Substitutions in a minibinder against an E2 ubiquitin-conjugating enzyme

The site on this eukaryotic E2 enzyme posed a mixed chemical problem. Small residues along its strands and loops offered little side chain to grip, while aromatic rings, acidic groups and backbone atoms nearby each called for a different partner. The binder, 78 residues long, faced them with helices and strands.

Target sequence: NSTNTAETLLQEDPPAGVSGAPSENNIMVWNAVIFGPEGTPFEDGTFKLTIEFTEEYPNKPPTVRFVSKMFHPNVYADGSICLDILQNRWSPTYDVSSILTSIQSLLDEPNPNSPANSQAAQLYQENKREYEKRVSAIVEQSWRDC

Starting binder sequence: EEEEEEEEERERLYKEMRILARKLRKKGLFPAPMSEEVGGRKVYKLIIKDKNGRVVLREKVYELKDIVEVWKRVLEEQ

The predicted pose of the binder on its target:
């Protein structure tokens, strides 16, 4: 059972700063949290995500979406994420822990070749002060989204 | 006016949660408040992990003030 296997990995030895658990409403949908990495503009943020599994998991990636309001070059306005391991670079060996860790790393290392939010991408490259101000606002908002 | 007082209390609680979370993280504990609606009622699933990712607390609560109380209790136990 892929959902049970992923839950076991998160319970026993998931990396610090990410957490996830099945929804009480639907065990095929997980609620997850990623903390913004220390030393980045996202620091102290608590960002909520959903992970939606289908019967084709692990052969196909789950759908992962931010529920928290985000401002990041690789995150679309609807919360979907432009990340290759969730798309054409998916591997059945990736688990929930590795998915969440990759997304956490993406917060600190935006990919300039996959812009999903052009305003965030432009500010990241051309006006870091304004970028960080916008990120600080969504960090504060993330606590209201709990 | 009553709505404004409730919003001010929620804002106070969110700020306190952020402070408590930072204190817990300085001690190597990583609190993760997750919420969902179940039957029209918001449920907060509280998970705290240590530096190795091991779950050291898993608790359900129903109000924001309960999150603060749980996190204060864990912090005191350190």
């Amino acid at each position: 059972n892929s959902t049970n296997t992923a839950e076991t990995l998160l319970q026993e030895d998931p990396p610090a700063g990410v957490s996830g658990a099945p929804s009480e409403n639907n065990i095929m949908v997980w609620n997850a949290v990623i903390f913004g990495p220390e030393g980045t503009p996202f620091e102290d943020g608590t960002f909520k995500l959903t992970i939606e599994f289908t019967e084709e998991y692990p052969n196909k990636p789950p759908t992962v979406r931010f529920v928290s309001k985000m401002f990041h070059p690789n995150v679309y306005a609807d919360g979907s994420i432009c990340l290759d391991i969730l798309q054409n670079r998916w591997s059945p060996t990736y688990d929930v822990s590795s998915i969440l860790t990759s997304i956490q790393s993406l917060l600190d290392e935006p990919n300039p070749n996959s812009p999903a939010n052009s305003q965030a991408a432009q500010l990241y490259q051309e006006n870091k002060r304004e970028y960080e101000k916008r990120v600080s606002a969504i960090v504060e908002q993330s606590w209201r989204d709990c | 006016e009553e709505e404004e007082e409730e919003e001010e209390e929620r804002e106070r609680l969110y700020k306190e949660m952020r402070i408590l979370a930072r204190k817990l993280r300085k001690k190597g504990l990583f609190p993760a408040p997750m919420s969902e609606e179940v039957g029209g009622r918001k449920v907060y699933k509280l998970i705290i992990k240590d530096k190795n990712g091991r779950v050291v607390l898993r608790e359900k609560v129903y109000e924001l003030k309960d999150i603060v109380e749980v996190w204060k209790r864990v912090l005191e136990e350190q």

All structures and effects on binding were computed by structure prediction, and none was measured. Each design was compared with the parent sequence, meaning the best one up to that point.

Design 1. M34F/K42P/V43I altered the binder's first two strands. Met34 had packed against target Gly20, Asn31, Ala32 and Val33, Lys42 had hydrogen-bonded to the backbone of target Cys146, and Val43 had no steady contact. Predicted affinity diminished, and the parent sequence stayed. Phe34 missed target Gly20, Pro42 and Ile43 made no lasting contacts, and binder Glu37 lost its backbone hydrogen bond to target Asn25. A rigid ring or a proline-distorted strand could have been responsible.

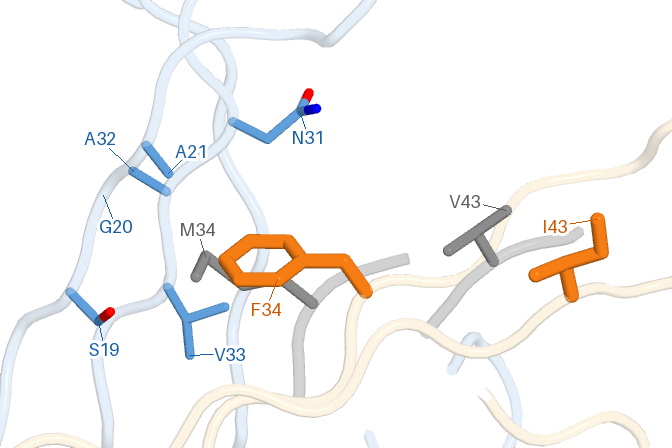
M34F and V43I near target Gly20, Asn31, Ala32 and Val33, with old side chains gray, new ones orange and target residues blue. Only one of the repeated predictions is pictured each time, with dashes for its possible hydrogen bonds; the description keeps to bonds found in a majority of the models.

Design 2. M34L changed only the methionine that lay across target Gly20, Asn31, Ala32 and Val33. The substitution was predicted to favor binding and was carried forward. Leu34 kept three of those partners and exchanged Asn31 for target Ala21. A compact, branched hydrocarbon probably fitted this patch of small nonpolar residues more snugly than flexible methionine.

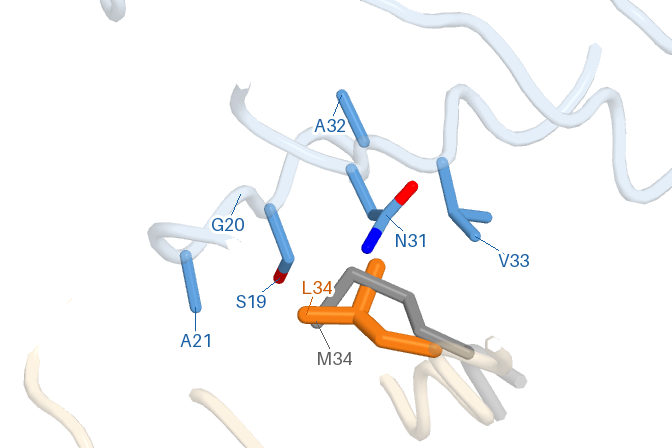
M34L beside target Gly20, Ala21, Asn31, Ala32 and Val33.

Design 3. L34A/E36T/K51I replaced that leucine and two charged binder residues. Glu36 had hydrogen-bonded to target Ser23, Asn31 and the Glu24 backbone, despite lying near the like charge of Glu24, and Lys51 had grazed target Ala16. Modelled binding was judged far worse, and the variant was dropped. It could not be placed reliably on the target. Shortening two interface side chains plausibly removed both packing and polar contacts, though no single substitution could be blamed.

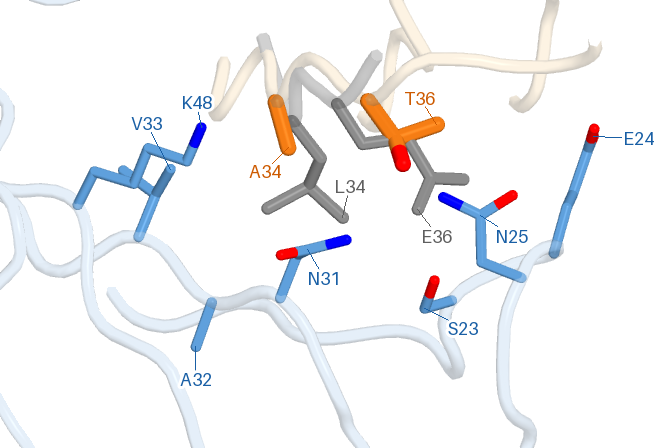
L34A and E36T overlaid on the parent's pose, near target Ser23, Glu24, Asn31 and Val33.

Design 4. K49F replaced a lysine in the binder's second strand that had hydrogen-bonded to the backbone of target Val18 and packed against target Ser19. Predicted affinity fell sharply, so the lysine stayed. Phe49 still touched Ser19 but lacked the hydrogen bond. Binder Leu34 also shifted from target Gly20 toward Asn31, and binder Ser35 lost its bonds to target Lys48, suggesting that the ring disturbed the neighboring strand as well.

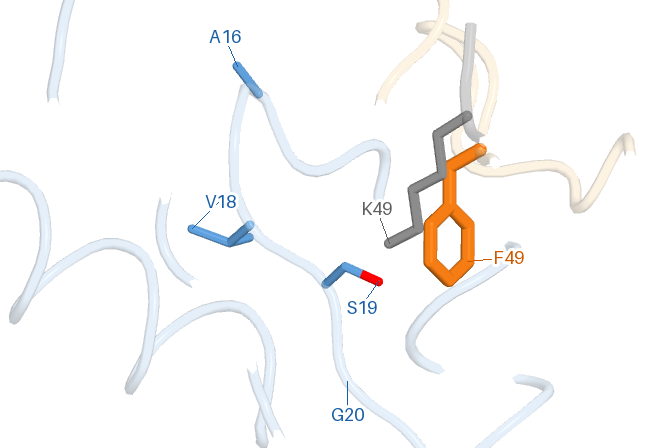
K49F beside target Ala16, Val18, Ser19 and Gly20.

Design 5. F30W enlarged an aromatic residue in the binder's first strand that had packed against target Ala16 alone. In the model it favored binding, and it joined M34L in the parent sequence. Trp30 held Ala16 and also reached target Gly17 and Phe35. The broader indole probably covered more of the loop, where glycine left room for a flat ring to approach.

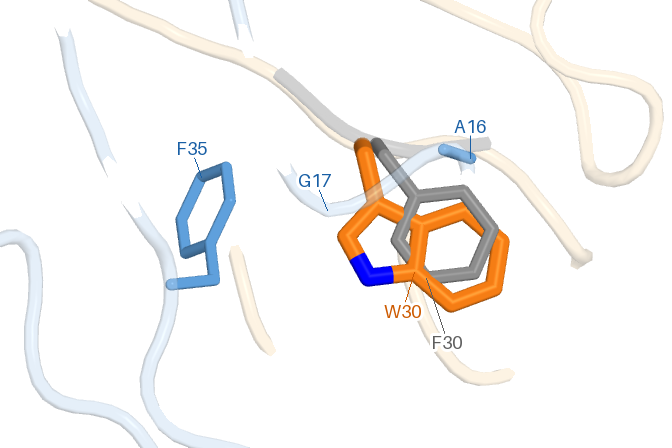
F30W beside target Ala16, Gly17 and Phe35.

Design 6. Y14R replaced a tyrosine in the binder's first helix that had rested on target Trp143 and Arg144. Computed binding was judged about equivalent, and the parent sequence stayed. Arg14 left Trp143, still packed on Arg144, and hydrogen-bonded to the backbone of target Arg144 and Cys146. Binder Met17 and Leu64 gained contact with Cys146. On the other hand, binder Glu11 lost its packing on Arg144, Arg18 its salt bridge to target Asp44, and Lys42 its bond to Cys146. Gains and losses apparently cancelled.

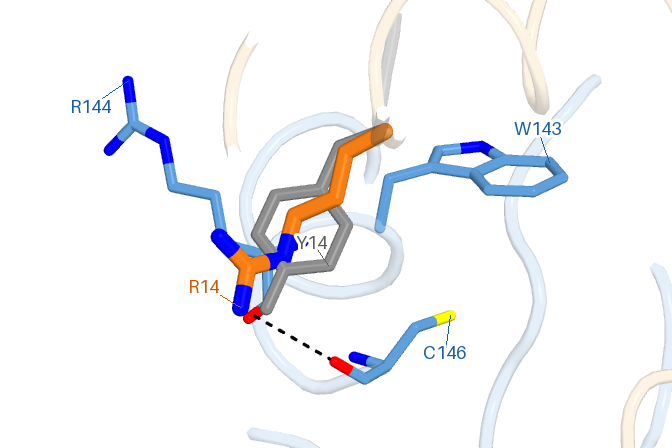
Y14R beside target Trp143, Arg144 and Cys146.

Design 7. P31F changed a proline in the binder's first strand that had only brushed target Phe35. Affinity was predicted to drop steeply, and the proline was kept. No dependable pose emerged. So slight a contact did not explain the loss; proline may have shaped the backbone beside binder Trp30, or the ring may have lacked room.

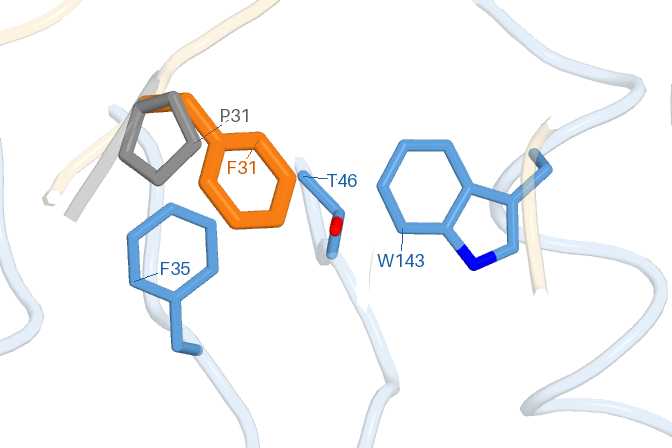
P31F near target Phe35, Thr46 and Trp143.

Design 8. K49I returned to binder Lys49, which in this parent sequence packed against target Ala16 and hydrogen-bonded to the Val18 backbone. The substitution strongly disfavored modelled binding and was discarded. Ile49 packed on target Ser19 instead, while binder Leu34 lost target Ala21 and binder Pro33 picked up target Cys146. Neither an aromatic nor an aliphatic side chain had replaced lysine successfully, probably because neither could donate its hydrogen bond.

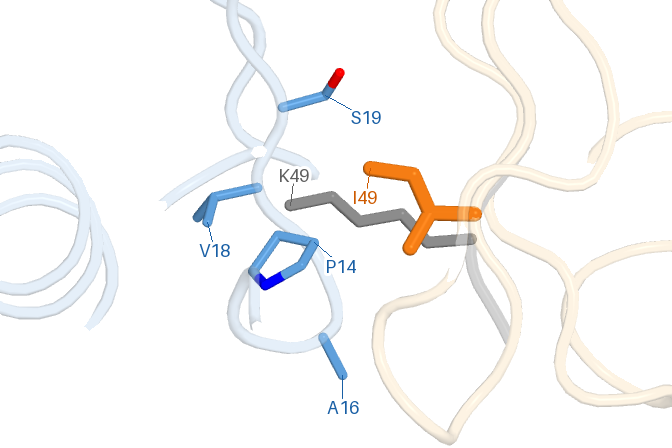
K49I near target Pro14, Ala16, Val18 and Ser19.

Design 9. V38A trimmed a valine in the binder's first strand that had lightly touched target Glu24 and Asn25. Predicted binding was essentially the same, and valine was kept. Ala38 made the same faint contacts, although binder Glu36 lost its hydrogen bond to target Ser23. Neither that bond nor the valine's extra bulk seemed to contribute much.

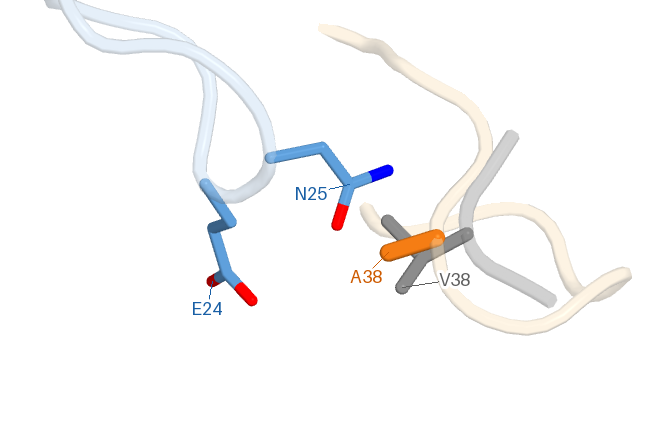
V38A beside target Glu24 and Asn25.

Design 10. Y14R/A21S/V43I combined two helix substitutions with one in the second strand. Binder Tyr14 had packed on target Trp143 and Arg144, binder Ala21 had packed on Trp143, and Val43 had no steady partner. Predicted affinity improved, and all three entered the parent sequence. Arg14 packed on Arg144 and hydrogen-bonded to its backbone, Ser21 stayed against Trp143, and Ile43 grazed target Glu24. Binder Met17, Arg18 and Arg25 gained packing on target Cys146, Asp44 and Phe35, respectively. Binder Glu11 lost its packing on Arg144, and Glu36 its bonds to target Ser23 and Asn31. The helix may have seated more closely, but Y14R alone had been neutral, so the gain could be credited only to the combination.

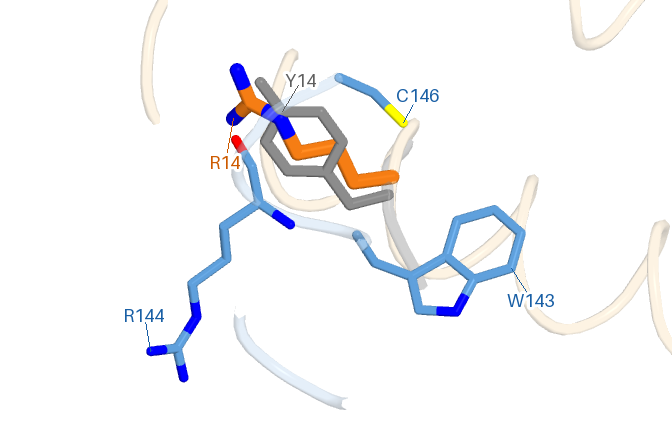
Y14R near target Trp143, Arg144 and Cys146.

Design 11. K42P, now tried alone, replaced a binder lysine that by this stage only skimmed target Asp145 and Cys146. It was predicted to disfavor binding severely and was not kept. Pro42 had no steady contact, and the binder adopted a different pose. Proline lacks the amide hydrogen used in strand pairing, so a distorted second strand seemed likelier than the lost contact to be the cause. The same might have contributed in design 1.

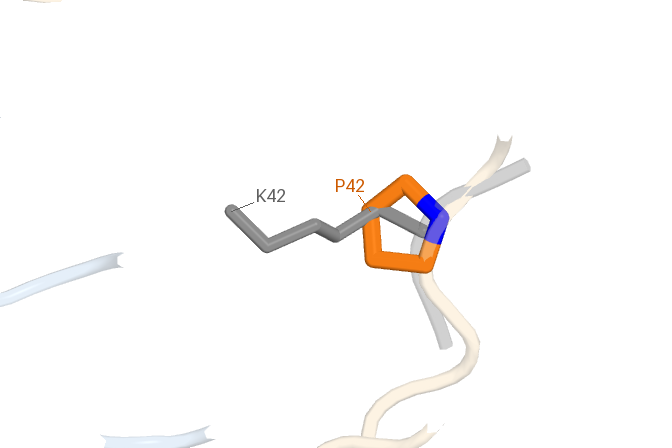
K42P with the two binders superposed and no target residue close enough to be drawn.

Design 12. P31K/A32S/K60I touched the binder's first and third strands. Pro31 had brushed target Phe35, binder Ala32 had packed on target Val33, and Lys60 had formed a salt bridge with target Glu24. Computed binding was judged much worse, leaving the parent sequence in place. The model found no convincing arrangement for the complex. Losing the proline again, putting a hydroxyl against valine and removing a charge pair were all plausible, inseparable causes.

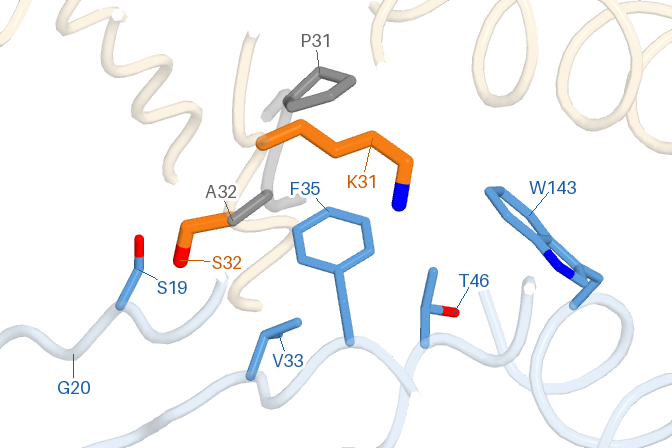
A32S and P31K overlaid on the parent's pose, near target Val33, Phe35 and Trp143.

Design 13. R22H replaced an arginine in the binder's first helix that had formed a salt bridge with target Asp44. Predicted affinity diminished greatly, and arginine stayed. The variant had no trustworthy pose. Histidine, shorter and mostly uncharged at neutral pH, probably could not sustain the pairing, and nearby binder Arg18 and Arg25 apparently did not compensate.

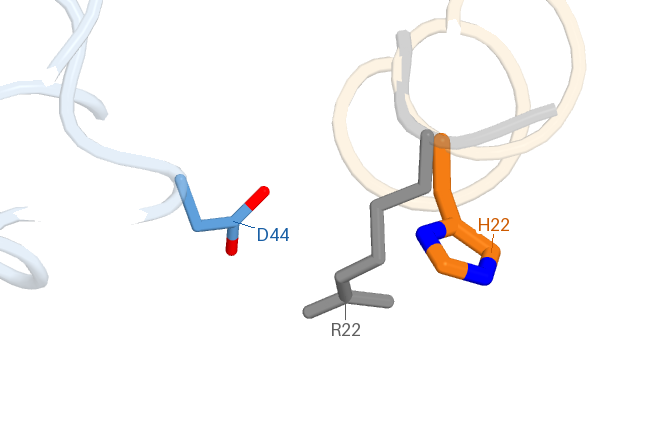
R22H overlaid on the parent's pose, beside target Asp44.

Design 14. K45D reversed a charge in the binder's second strand. Lys45 had hydrogen-bonded to the backbone of target Pro22, and had packed and formed a salt bridge with target Glu24. Its modelled influence on binding was roughly neutral, and the lysine was retained. Asp45 gave up those interactions and just reached target Ala21. Binder Leu34 gained target Asn31, while binder Val38 lost its packing on Glu24. The contacts did not readily explain this tolerance, though solvent exposure may have made the salt bridge worth little.

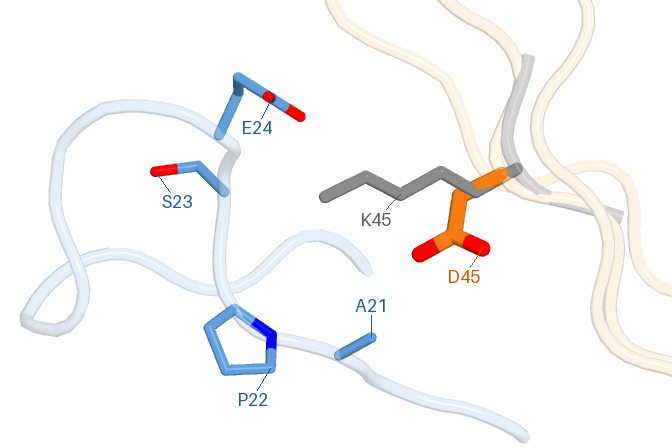
K45D near target Ala21, Pro22, Ser23 and Glu24.

Design 15. L34E/S35I/V38E rewrote part of the binder's first strand. Leu34 had covered target Gly20, Ala21, Ala32 and Val33, Ser35 had hydrogen-bonded to target Lys48, and Val38 had packed on target Glu24. Predicted binding was far worse, and the variant was set aside. The binder moved to another pose, with Glu34 on target Cys146, Ile35 against target Trp143 and Arg144 and backbone-bonded to Trp143, and Glu38 without a steady partner. Acids facing a nonpolar patch and a like charge, together with the lost serine hydroxyl, probably made the original pose unfavorable.

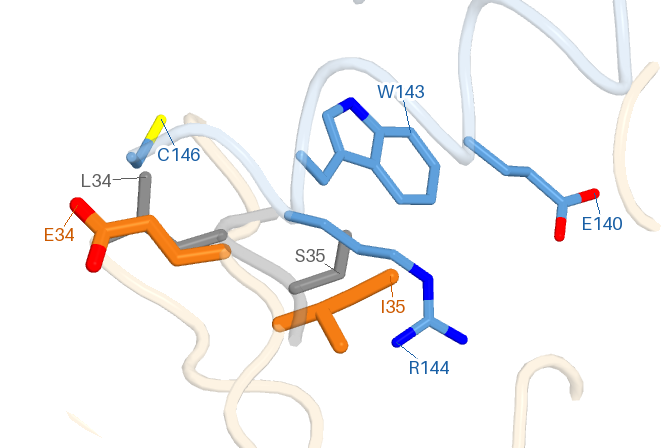
L34E and S35I with the two binders superposed, near target Glu140, Trp143, Arg144 and Cys146.

Design 16. N52F/G53V/L64W added bulk to a binder loop and the second helix. Asn52 had grazed target Pro14, Gly53 had grazed target Pro14 and Ala16, and Leu64 had packed on target Cys146. Affinity was predicted to fall heavily, and the parent sequence stood. No reliable complex was obtained. Asparagine and glycine often permit tight turns, so the loop may have been strained, or tryptophan may have crowded Cys146.

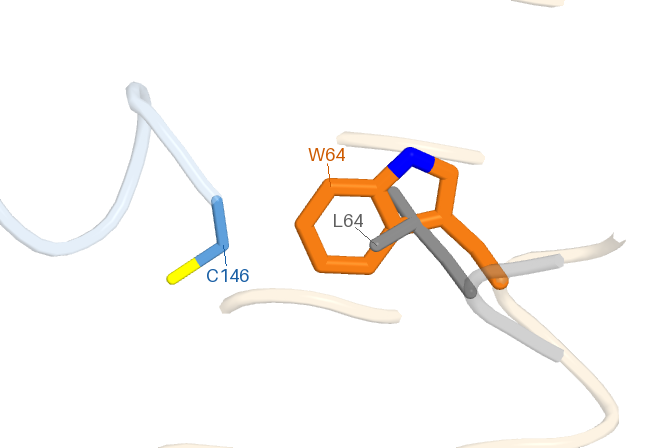
L64W beside target Cys146.

The best design overall was design 10, carrying Y14R/A21S/F30W/M34L/V43I. Its predicted binding was far better than that of the start, and its interface was modelled with confidence.

Final binder sequence: EEEEEEEEERERLRKEMRILSRKLRKKGLWPAPLSEEVGGRKIYKLIIKDKNGRVVLREKVYELKDIVEVWKRVLEEQ

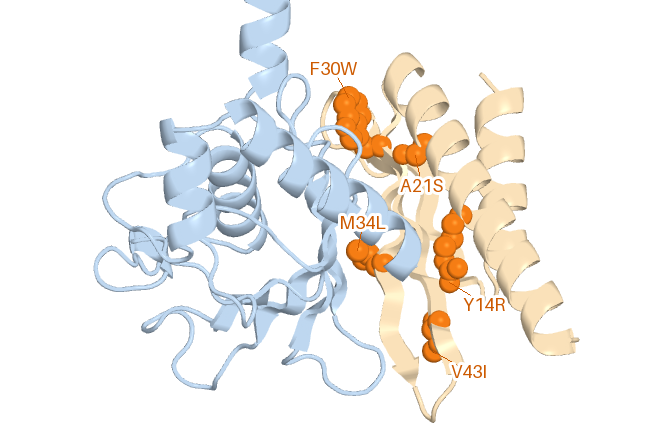
The whole final complex, with the target pale blue, the binder pale orange and the side chains that differ from the start as orange spheres.

The predictions favored a binder with well-fitted nonpolar side chains on its first strand: leucine at position 34 over target Gly20, Ala21, Ala32 and Val33, and tryptophan at 30 across target Ala16, Gly17 and Phe35. They also favored a long hydrogen-bond donor, lysine, at 49 for the target's Val18 backbone, and arginine at 22 for target Asp44. Binder Met17, Arg18, Ser21 and Trp71 surrounded target Trp143, and binder Arg14 met Arg144, although the benefit of Arg14 and Ser21 appeared only together with Ile43. Binder positions 38 and 45, near target Glu24, tolerated alanine and aspartate, respectively.

The predictions argued against hydrophobic residues at binder position 49, histidine at 22, proline at 42 and replacing Pro31. Alanine, glutamate or phenylalanine at 34, and added bulk at 52, 53 and 64, also fared poorly, but only in combinations, so the case against each was less certain.